# Sequence changes in a minibinder against a Bacillaceae SHSP domain-containing protein

The target is an SHSP domain-containing protein from Bacillaceae.

Target sequence: MKKKKQPQNQTLNFDLVEKWLENFFLDPLTSYFDQTQFQIDLYETEKQWIVEAILSEFEASEIKVFIEEKKLTISALQYPPTADQNKKMRSIEFPFLVTTQEVSAAFSNGILEIFISKTEKGSGKNRFITLP

Starting binder sequence: HTLVIRFRGQRVYLDKRGLEMLVESIEEALRRPEEEVLIRMDAKLEEDAPHYTVYYIRAPRERGEELLRVLRAVLEAMNQ

A model of the two together, with the target as the first chain:
Amino acid sequence: MKKKKQPQNQTLNFDLVEKWLENFFLDPLTSYFDQTQFQIDLYETEKQWIVEAILSEFEASEIKVFIEEKKLTISALQYPPTADQNKKMRSIEFPFLVTTQEVSAAFSNGILEIFISKTEKGSGKNRFITLP
Amino acid sequence: HTLVIRFRGQRVYLDKRGLEMLVESIEEALRRPEEEVLIRMDAKLEEDAPHYTVYYIRAPRERGEELLRVLRAVLEAMNQ
């Protein structure tokens, strides 16, 4: 008879796992880049992926969006350049080639929205996305 | 066996199949060298919902590794 089975191994009480998971998602270390750069929310609809970035400190002219293969990069550099110039950057790696999809962006009221179409194709080339 | 957690202000249900897909998503994300991983979580808004709601979570690589270890242990426990 196997006695050693640490079933549930006492450290795997499912109620404690549920609490651990809840705390994991709330832990600032999990959201480290939101804390040190800027907040990004990512969600998916039937027709597109949507990336929302909170960049309320910046003007549209200070923001660049670049796509390269599976990677979307958002950079923002506040002018004028000083020693304490505000500059932020984040990248998101997708499980698909973003460059092959139609991508558009809009910036309004401090929120950058990037729309990656599931149905409309893009050029397939690495490129900057125009902010209107 | 279904885990019930509060996530982004609402209750979501992680059943065994959802947890398996979550593990697969983390494993795939970790195969890439990126320091921030994108994790797909399939969760139900009701225990018996016919469809998953999909959530995307960004985490530092090391946190993704930690989550993977915990979830693997959970799935092993569910197979007892």
């Amino acid at each position: 008879m196997k006695k050693k089975k640490q079933p549930q191994n006492q450290t795997l009480n499912f109620d404690l796992v549920e609490k651990w998971l809840e705390n994991f998602f709330l832990d600032p270390l999990t959201s480290y880049f939101d804390q040190t750069q800027f907040q990004i929310d990512l969600y998916e609809t039937e027709k597109q992926w949507i990336v929302e970035a909170i960049l309320s400190e910046f003007e549209a002219s200070e923001i660049k969006v670049f796509i390269e293969e599976k990677k979307l990069t958002i950079s923002a550099l506040q002018y004028p350049p000083t020693a304490d110039q505000n500059k932020k950057m984040r990248s998101i790696e997708f499980p698909f080639l973003v460059t092959t999809q139609e991508v558009s962006a809009a910036f309004s009221n401090g929120i950058l929205e990037i729309f990656i179409s599931k149905t409309e194709k893009g050029s397939g080339k690495n490129r900057f996305i125009t902010l209107p | 066996h279904t885990l019930v957690i509060r996530f982004r202000g609402q209750r979501v249900y992680l059943d065994k199949r959802g947890l398996e897909m979550l593990v697969e998503s983390i494993e795939e994300a970790l195969r890439r060298p990126e320091e921030e991983v994108l994790i797909r979580m399939d969760a139900k808004l009701e225990e018996d919902a016919p469809h998953y709601t999909v959530y995307y979570i960004r985490a530092p690589r090391e946190r993704g590794e930690e989550l993977l270890r915990v979830l693997r242990a959970v799935l092993e426990a569910m197979n007892q």

All structures here, and the effect of every change, come from computational predictions rather than measurements.

## Glu36Asp

Glu36Asp is predicted to impair binding. On the binder's third strand, Glu36 lies against target Phe33 and forms a salt bridge with target Arg90. Aspartate keeps the charge but is one carbon shorter, so it may not reach a polar partner, though the mutant cannot be placed reliably.

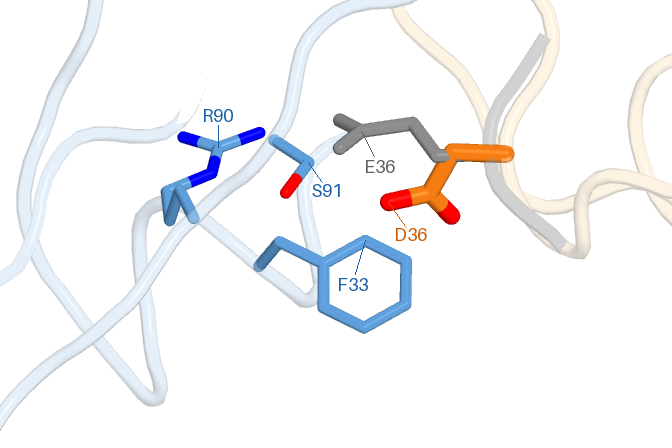
Glu36Asp overlaid on the earlier design's pose, with the old side chain gray, the new one orange, and target Phe33, Arg90 and Ser91 blue. Dashes in these pictures mark polar contacts in a single prediction; the text follows the consensus of the predictions, so the two can differ.

## Phe7Arg and Arg63Tyr

With Phe7Arg and Arg63Tyr, the design is expected to be a much weaker binder. Binder Phe7 normally meets target Phe25, while binder Arg63 contacts target Phe24 and Leu29, pairs with Asp27 and hydrogen-bonds to Thr30. Adding charge at a hydrophobic spot and removing a paired charge could both hurt, but the mutant's pose is uncertain.

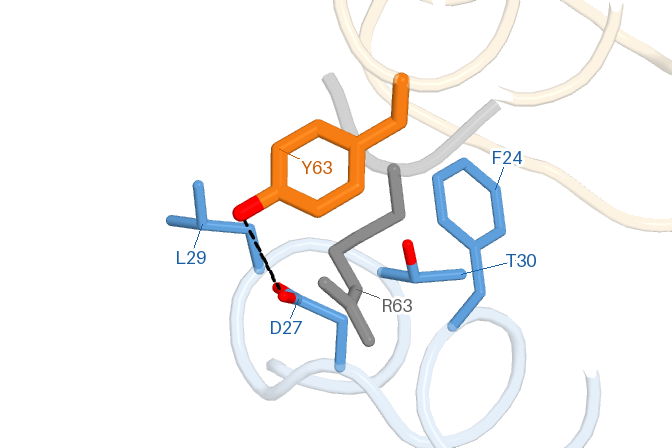
Arg63Tyr beside target Phe24, Asp27, Leu29 and Thr30.

## Glu36Phe

Predicted binding is impaired by Glu36Phe. A ring might seem a good match for target Phe33, but it cannot replace glutamate's salt bridge to target Arg90 with any polar interaction. That is a chemical inference, since no dependable pose emerges.

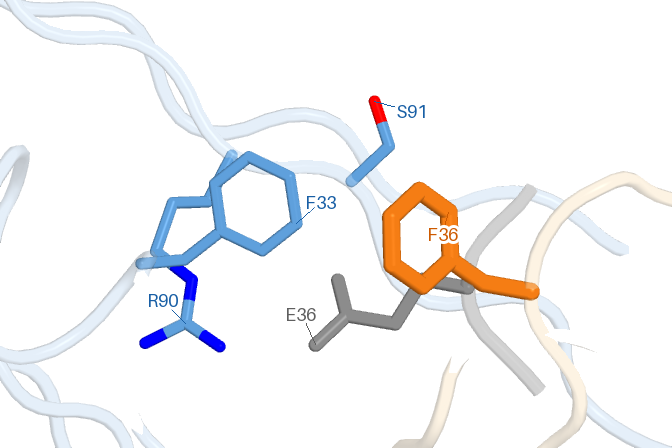
Glu36Phe with target Phe33, Arg90 and Ser91.

## Leu71Arg

Leu71Arg is predicted to impair binding severely. Leu71, in the binder's second helix, only grazes target Leu21, so direct contact explains little. Arginine may disturb the binder's own hydrophobic packing, but there is no trustworthy complex to check.

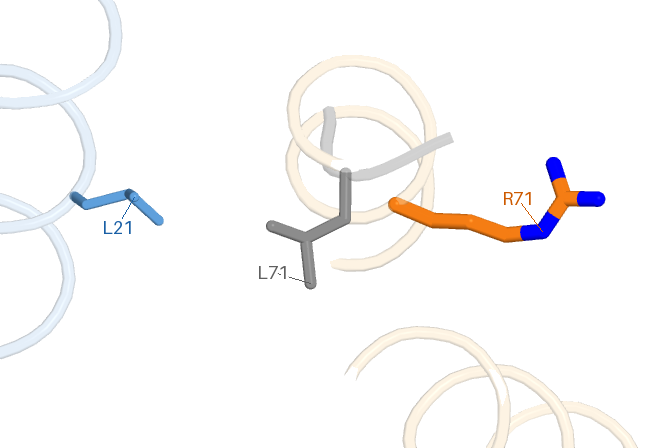
Leu71Arg overlaid on the earlier design's pose, near target Leu21.

## Glu36Asp and Leu38Phe

Combining Glu36Asp with Leu38Phe is expected to give a weaker binder. Binder Leu38 rests on target Leu42, and where the ring would sit is unresolved. Because Glu36Asp is unfavorable alone, this says little about Leu38Phe.

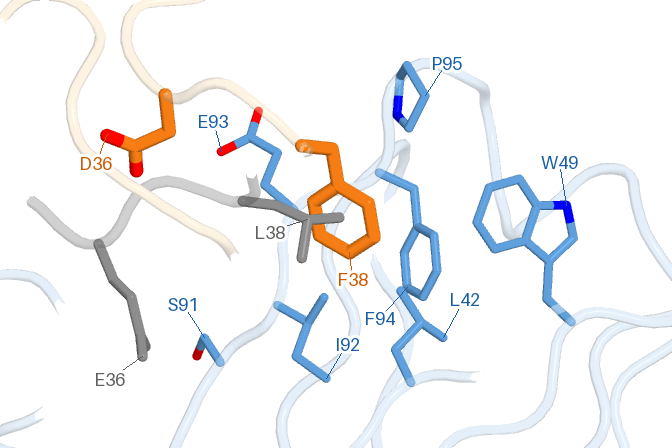
Leu38Phe and Glu36Asp with target residues including Leu42, Trp49, Ile92 and Phe94.

## Arg63Val and Met78Phe

Arg63Val and Met78Phe together are predicted to impair binding. Valine cannot reproduce arginine's polar links to target Asp27 and Thr30, and phenylalanine replaces a flexible side chain that lies against target Phe14. Either could be responsible, and the mutant's placement is unclear.

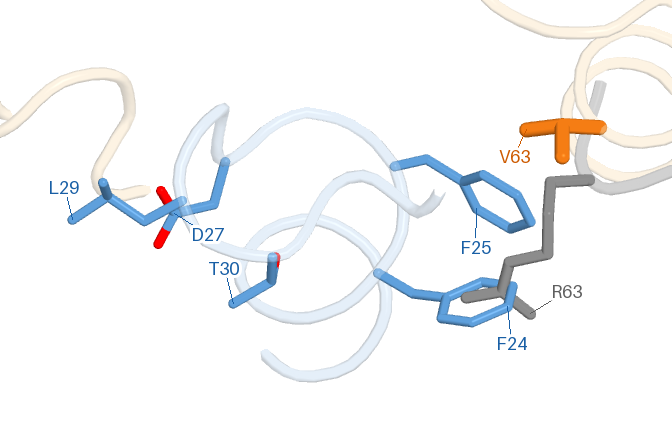
Arg63Val with target Phe24, Phe25, Asp27, Leu29 and Thr30.

## Phe7Ile

The Phe7Ile mutant is expected to be a weaker binder, so the starting sequence remains the working design. Isoleucine keeps this first-strand position hydrophobic, which suggests that the ring's shape or reach matters against target Phe25. The predicted complex is too uncertain to confirm that.

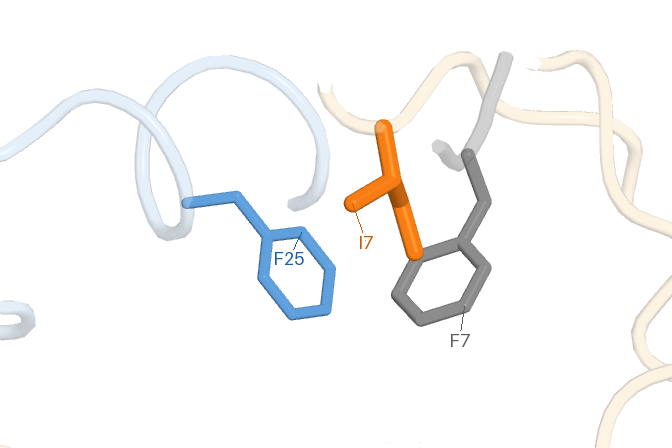
Phe7Ile next to target Phe25.

## Tyr56Trp

Tyr56Trp is predicted to improve binding and enters the working design. On the binder's fourth strand, tyrosine contacts target Leu42 and Trp49 and hydrogen-bonds to Glu44. Tryptophan keeps these interactions and adds packing against target Glu44 and Pro95, so the gain plausibly comes from a larger ring that still donates a hydrogen bond. Elsewhere, binder Leu38 reaches target Phe94, and binder Gln80 reaches target Gln10.

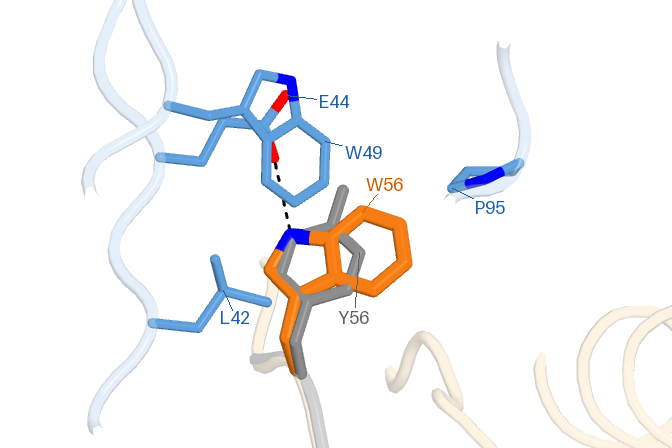
Tyr56Trp among target Leu42, Glu44, Trp49 and Pro95.

## Glu36Asp and Ala73Leu

Adding Glu36Asp and Ala73Leu is predicted to impair binding sharply. Binder Asp36 still touches target Phe33 but loses the Arg90 salt bridge, while binder Leu73 only brushes target Pro7 and Leu12. Binder Pro60 also comes away from target Thr30 and Phe33, and binder Arg63 loses its hydrogen bond to that threonine. Neither change can be assigned the whole drop.

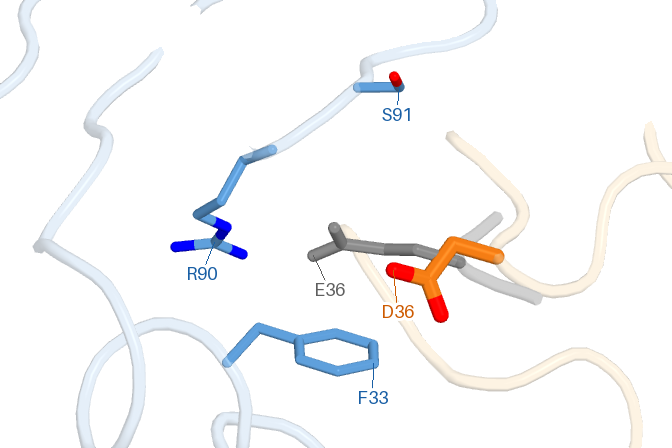
Glu36Asp near target Phe33, Arg90 and Ser91.

## Ile5Val and Arg63Val

A much weaker binder is expected from Ile5Val with Arg63Val. Binder Ile5 nestles among Glu18, Leu21, Glu22 and Phe25 on a target helix. Shortening it probably thins that packing, while Val63 gives up arginine's polar contacts, although no reliable pose shows either effect.

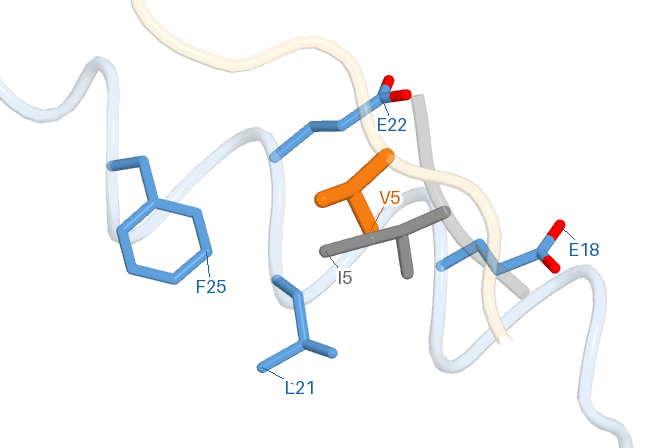
Ile5Val facing target Glu18, Leu21, Glu22 and Phe25.

## Leu14Met and Ala73Tyr

Leu14Met with Ala73Tyr leaves predicted binding about the same, and neither is kept. Binder position 14 makes only glancing contact with target Leu21 either way. Binder Tyr73 settles against target Leu12, but binder Val74 and Ala77 lose target Phe14, and binder Gln80 loses target Gln10. The gain and losses may cancel.

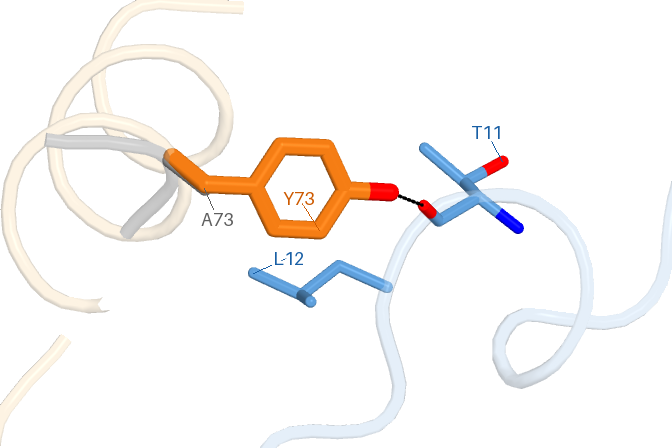
Ala73Tyr beside target Thr11 and Leu12.

## Arg63Met

Arg63Met is predicted to impair binding. Methionine retains contact with target Phe24 but loses target Leu29, the Asp27 salt bridge and the Thr30 hydrogen bond. This mutant isolates binder position 63 and suggests that a long nonpolar chain is not enough without arginine's charged tip.

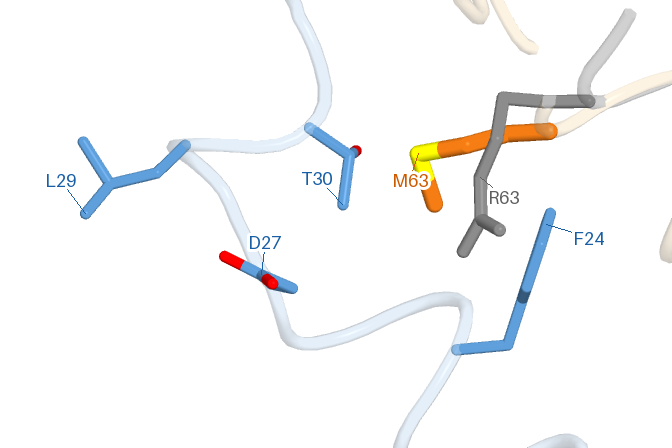
Arg63Met with target Phe24, Asp27, Leu29 and Thr30.

## Ile5Phe and Ala59Ile

The mutant carrying Ile5Phe and Ala59Ile is expected to be a stronger binder, and both changes join the working design. Binder Phe5 keeps target Leu21, Glu22 and Phe25 but not Glu18, and binder Ile59 presses against target Thr30, which alanine hardly reaches.

Binder Leu3, Arg6 and Arg58 gain packing against target Val17, Glu22 and Ile92 respectively, while binder Met41 loses target Phe25. The larger side chains may fill the interface better, but their contributions cannot be separated.

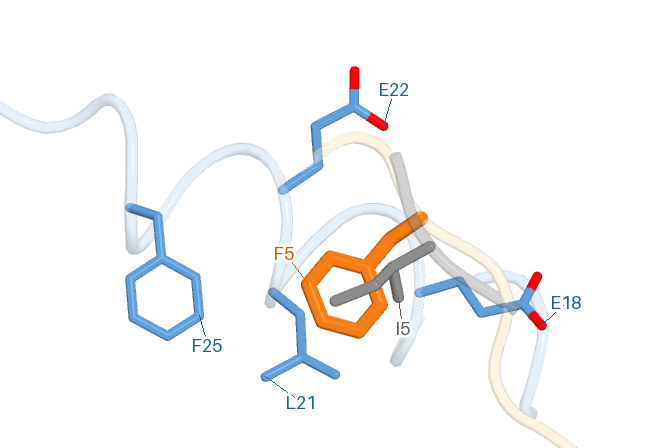
Ile5Phe facing target Glu18, Leu21, Glu22 and Phe25.

## Val4Leu and Arg6Ile

Predicted binding is essentially unchanged by Val4Leu and Arg6Ile, so the working design stays as it is. These binder positions hydrogen-bond through their backbone to target Glu18 and Glu22 respectively. Both bonds survive, as does position 6's packing against that Glu22, which probably explains the tolerance.

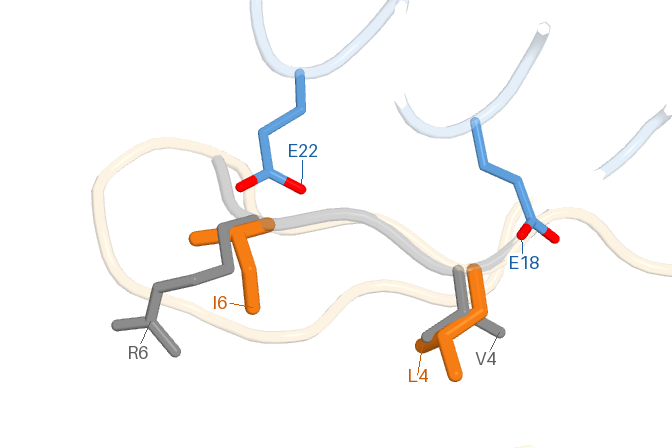
Arg6Ile and Val4Leu with target Glu18 and Glu22.

## Arg58Leu

Arg58Leu is predicted to improve binding greatly and is carried forward. Binder Arg58 forms a salt bridge with target Asp34 and a hydrogen bond to the target Ile40 backbone, but it also sits close to the positively charged target Arg90. Leucine gives up both polar bonds, removes that repulsion and stays against target Ile40 and Ile92. A nonpolar side chain seems to suit this patch better.

Binder Glu34 also gains a salt bridge to target Lys71, and binder Phe5 and Leu38 pick up target Glu18 and Ile92 respectively, although binder Trp56 loses target Leu42.

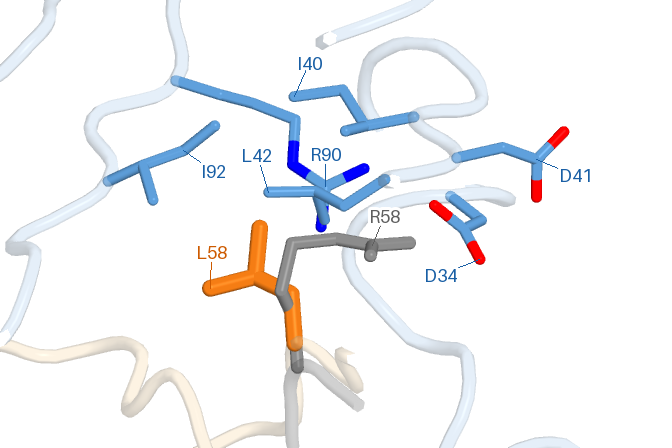
Arg58Leu with target residues including Asp34, Ile40, Arg90 and Ile92.

## Glu36Thr

Glu36Thr is expected to bind about as well as the working design and is not adopted. Threonine keeps target Phe33 and trades the Arg90 salt bridge for a hydrogen bond to the target Ser91 backbone. At least with binder Leu58 present, the salt bridge appears replaceable by another polar contact.

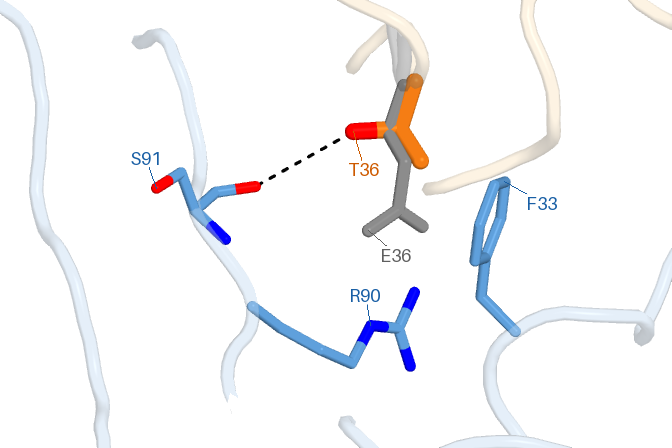
Glu36Thr with target Phe33, Arg90 and Ser91.

## The final design and what the target wants

The best design overall carries Ile5Phe, Tyr56Trp, Arg58Leu and Ala59Ile. It is expected to be a much stronger binder than the start, and its interface is predicted with confidence.

Final binder sequence: HTLVFRFRGQRVYLDKRGLEMLVESIEEALRRPEEEVLIRMDAKLEEDAPHYTVYWILIPRERGEELLRVLRAVLEAMNQ

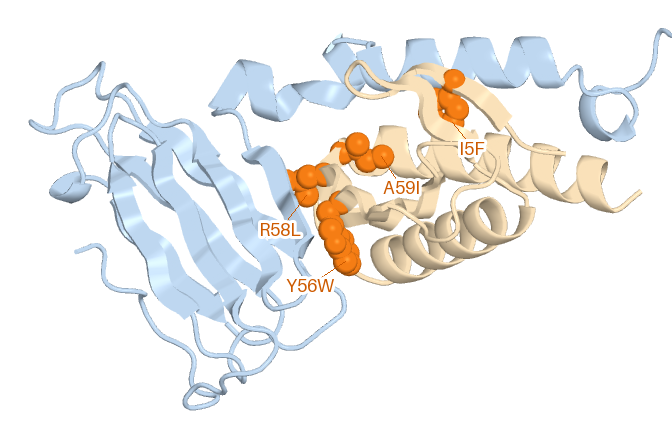
The final complex, with the target pale blue, the binder pale orange and side chains that differ from the start as orange spheres.

The predictions favor broad hydrophobic coverage of the target's helical face, including Phe14, Trp20, Leu21, Phe24 and Phe25. The binder supplies this with Leu3, Phe5, Phe7, Ile57 and Ile59 on its strands, plus Leu67, Val70, Val74 and Met78 on its second helix. Position 7 favors its aromatic ring, and Phe5 and Ile59 are supported as a pair.

Against the target's strands, the predictions favor a large aromatic hydrogen-bond donor at binder position 56 and a nonpolar leucine at 58. Binder position 63 does best with arginine, while 36 accepts glutamate or threonine, each of which finds a polar partner. Binder positions 4 and 6 bond through the backbone and tolerate the changes tried.

The predictions argue against aspartate or phenylalanine at binder position 36, losing the charge at 63, and arginine at 71. They also disfavor arginine at 58, where even a salt bridge seems not to make up for a hydrophobic setting beside a like charge.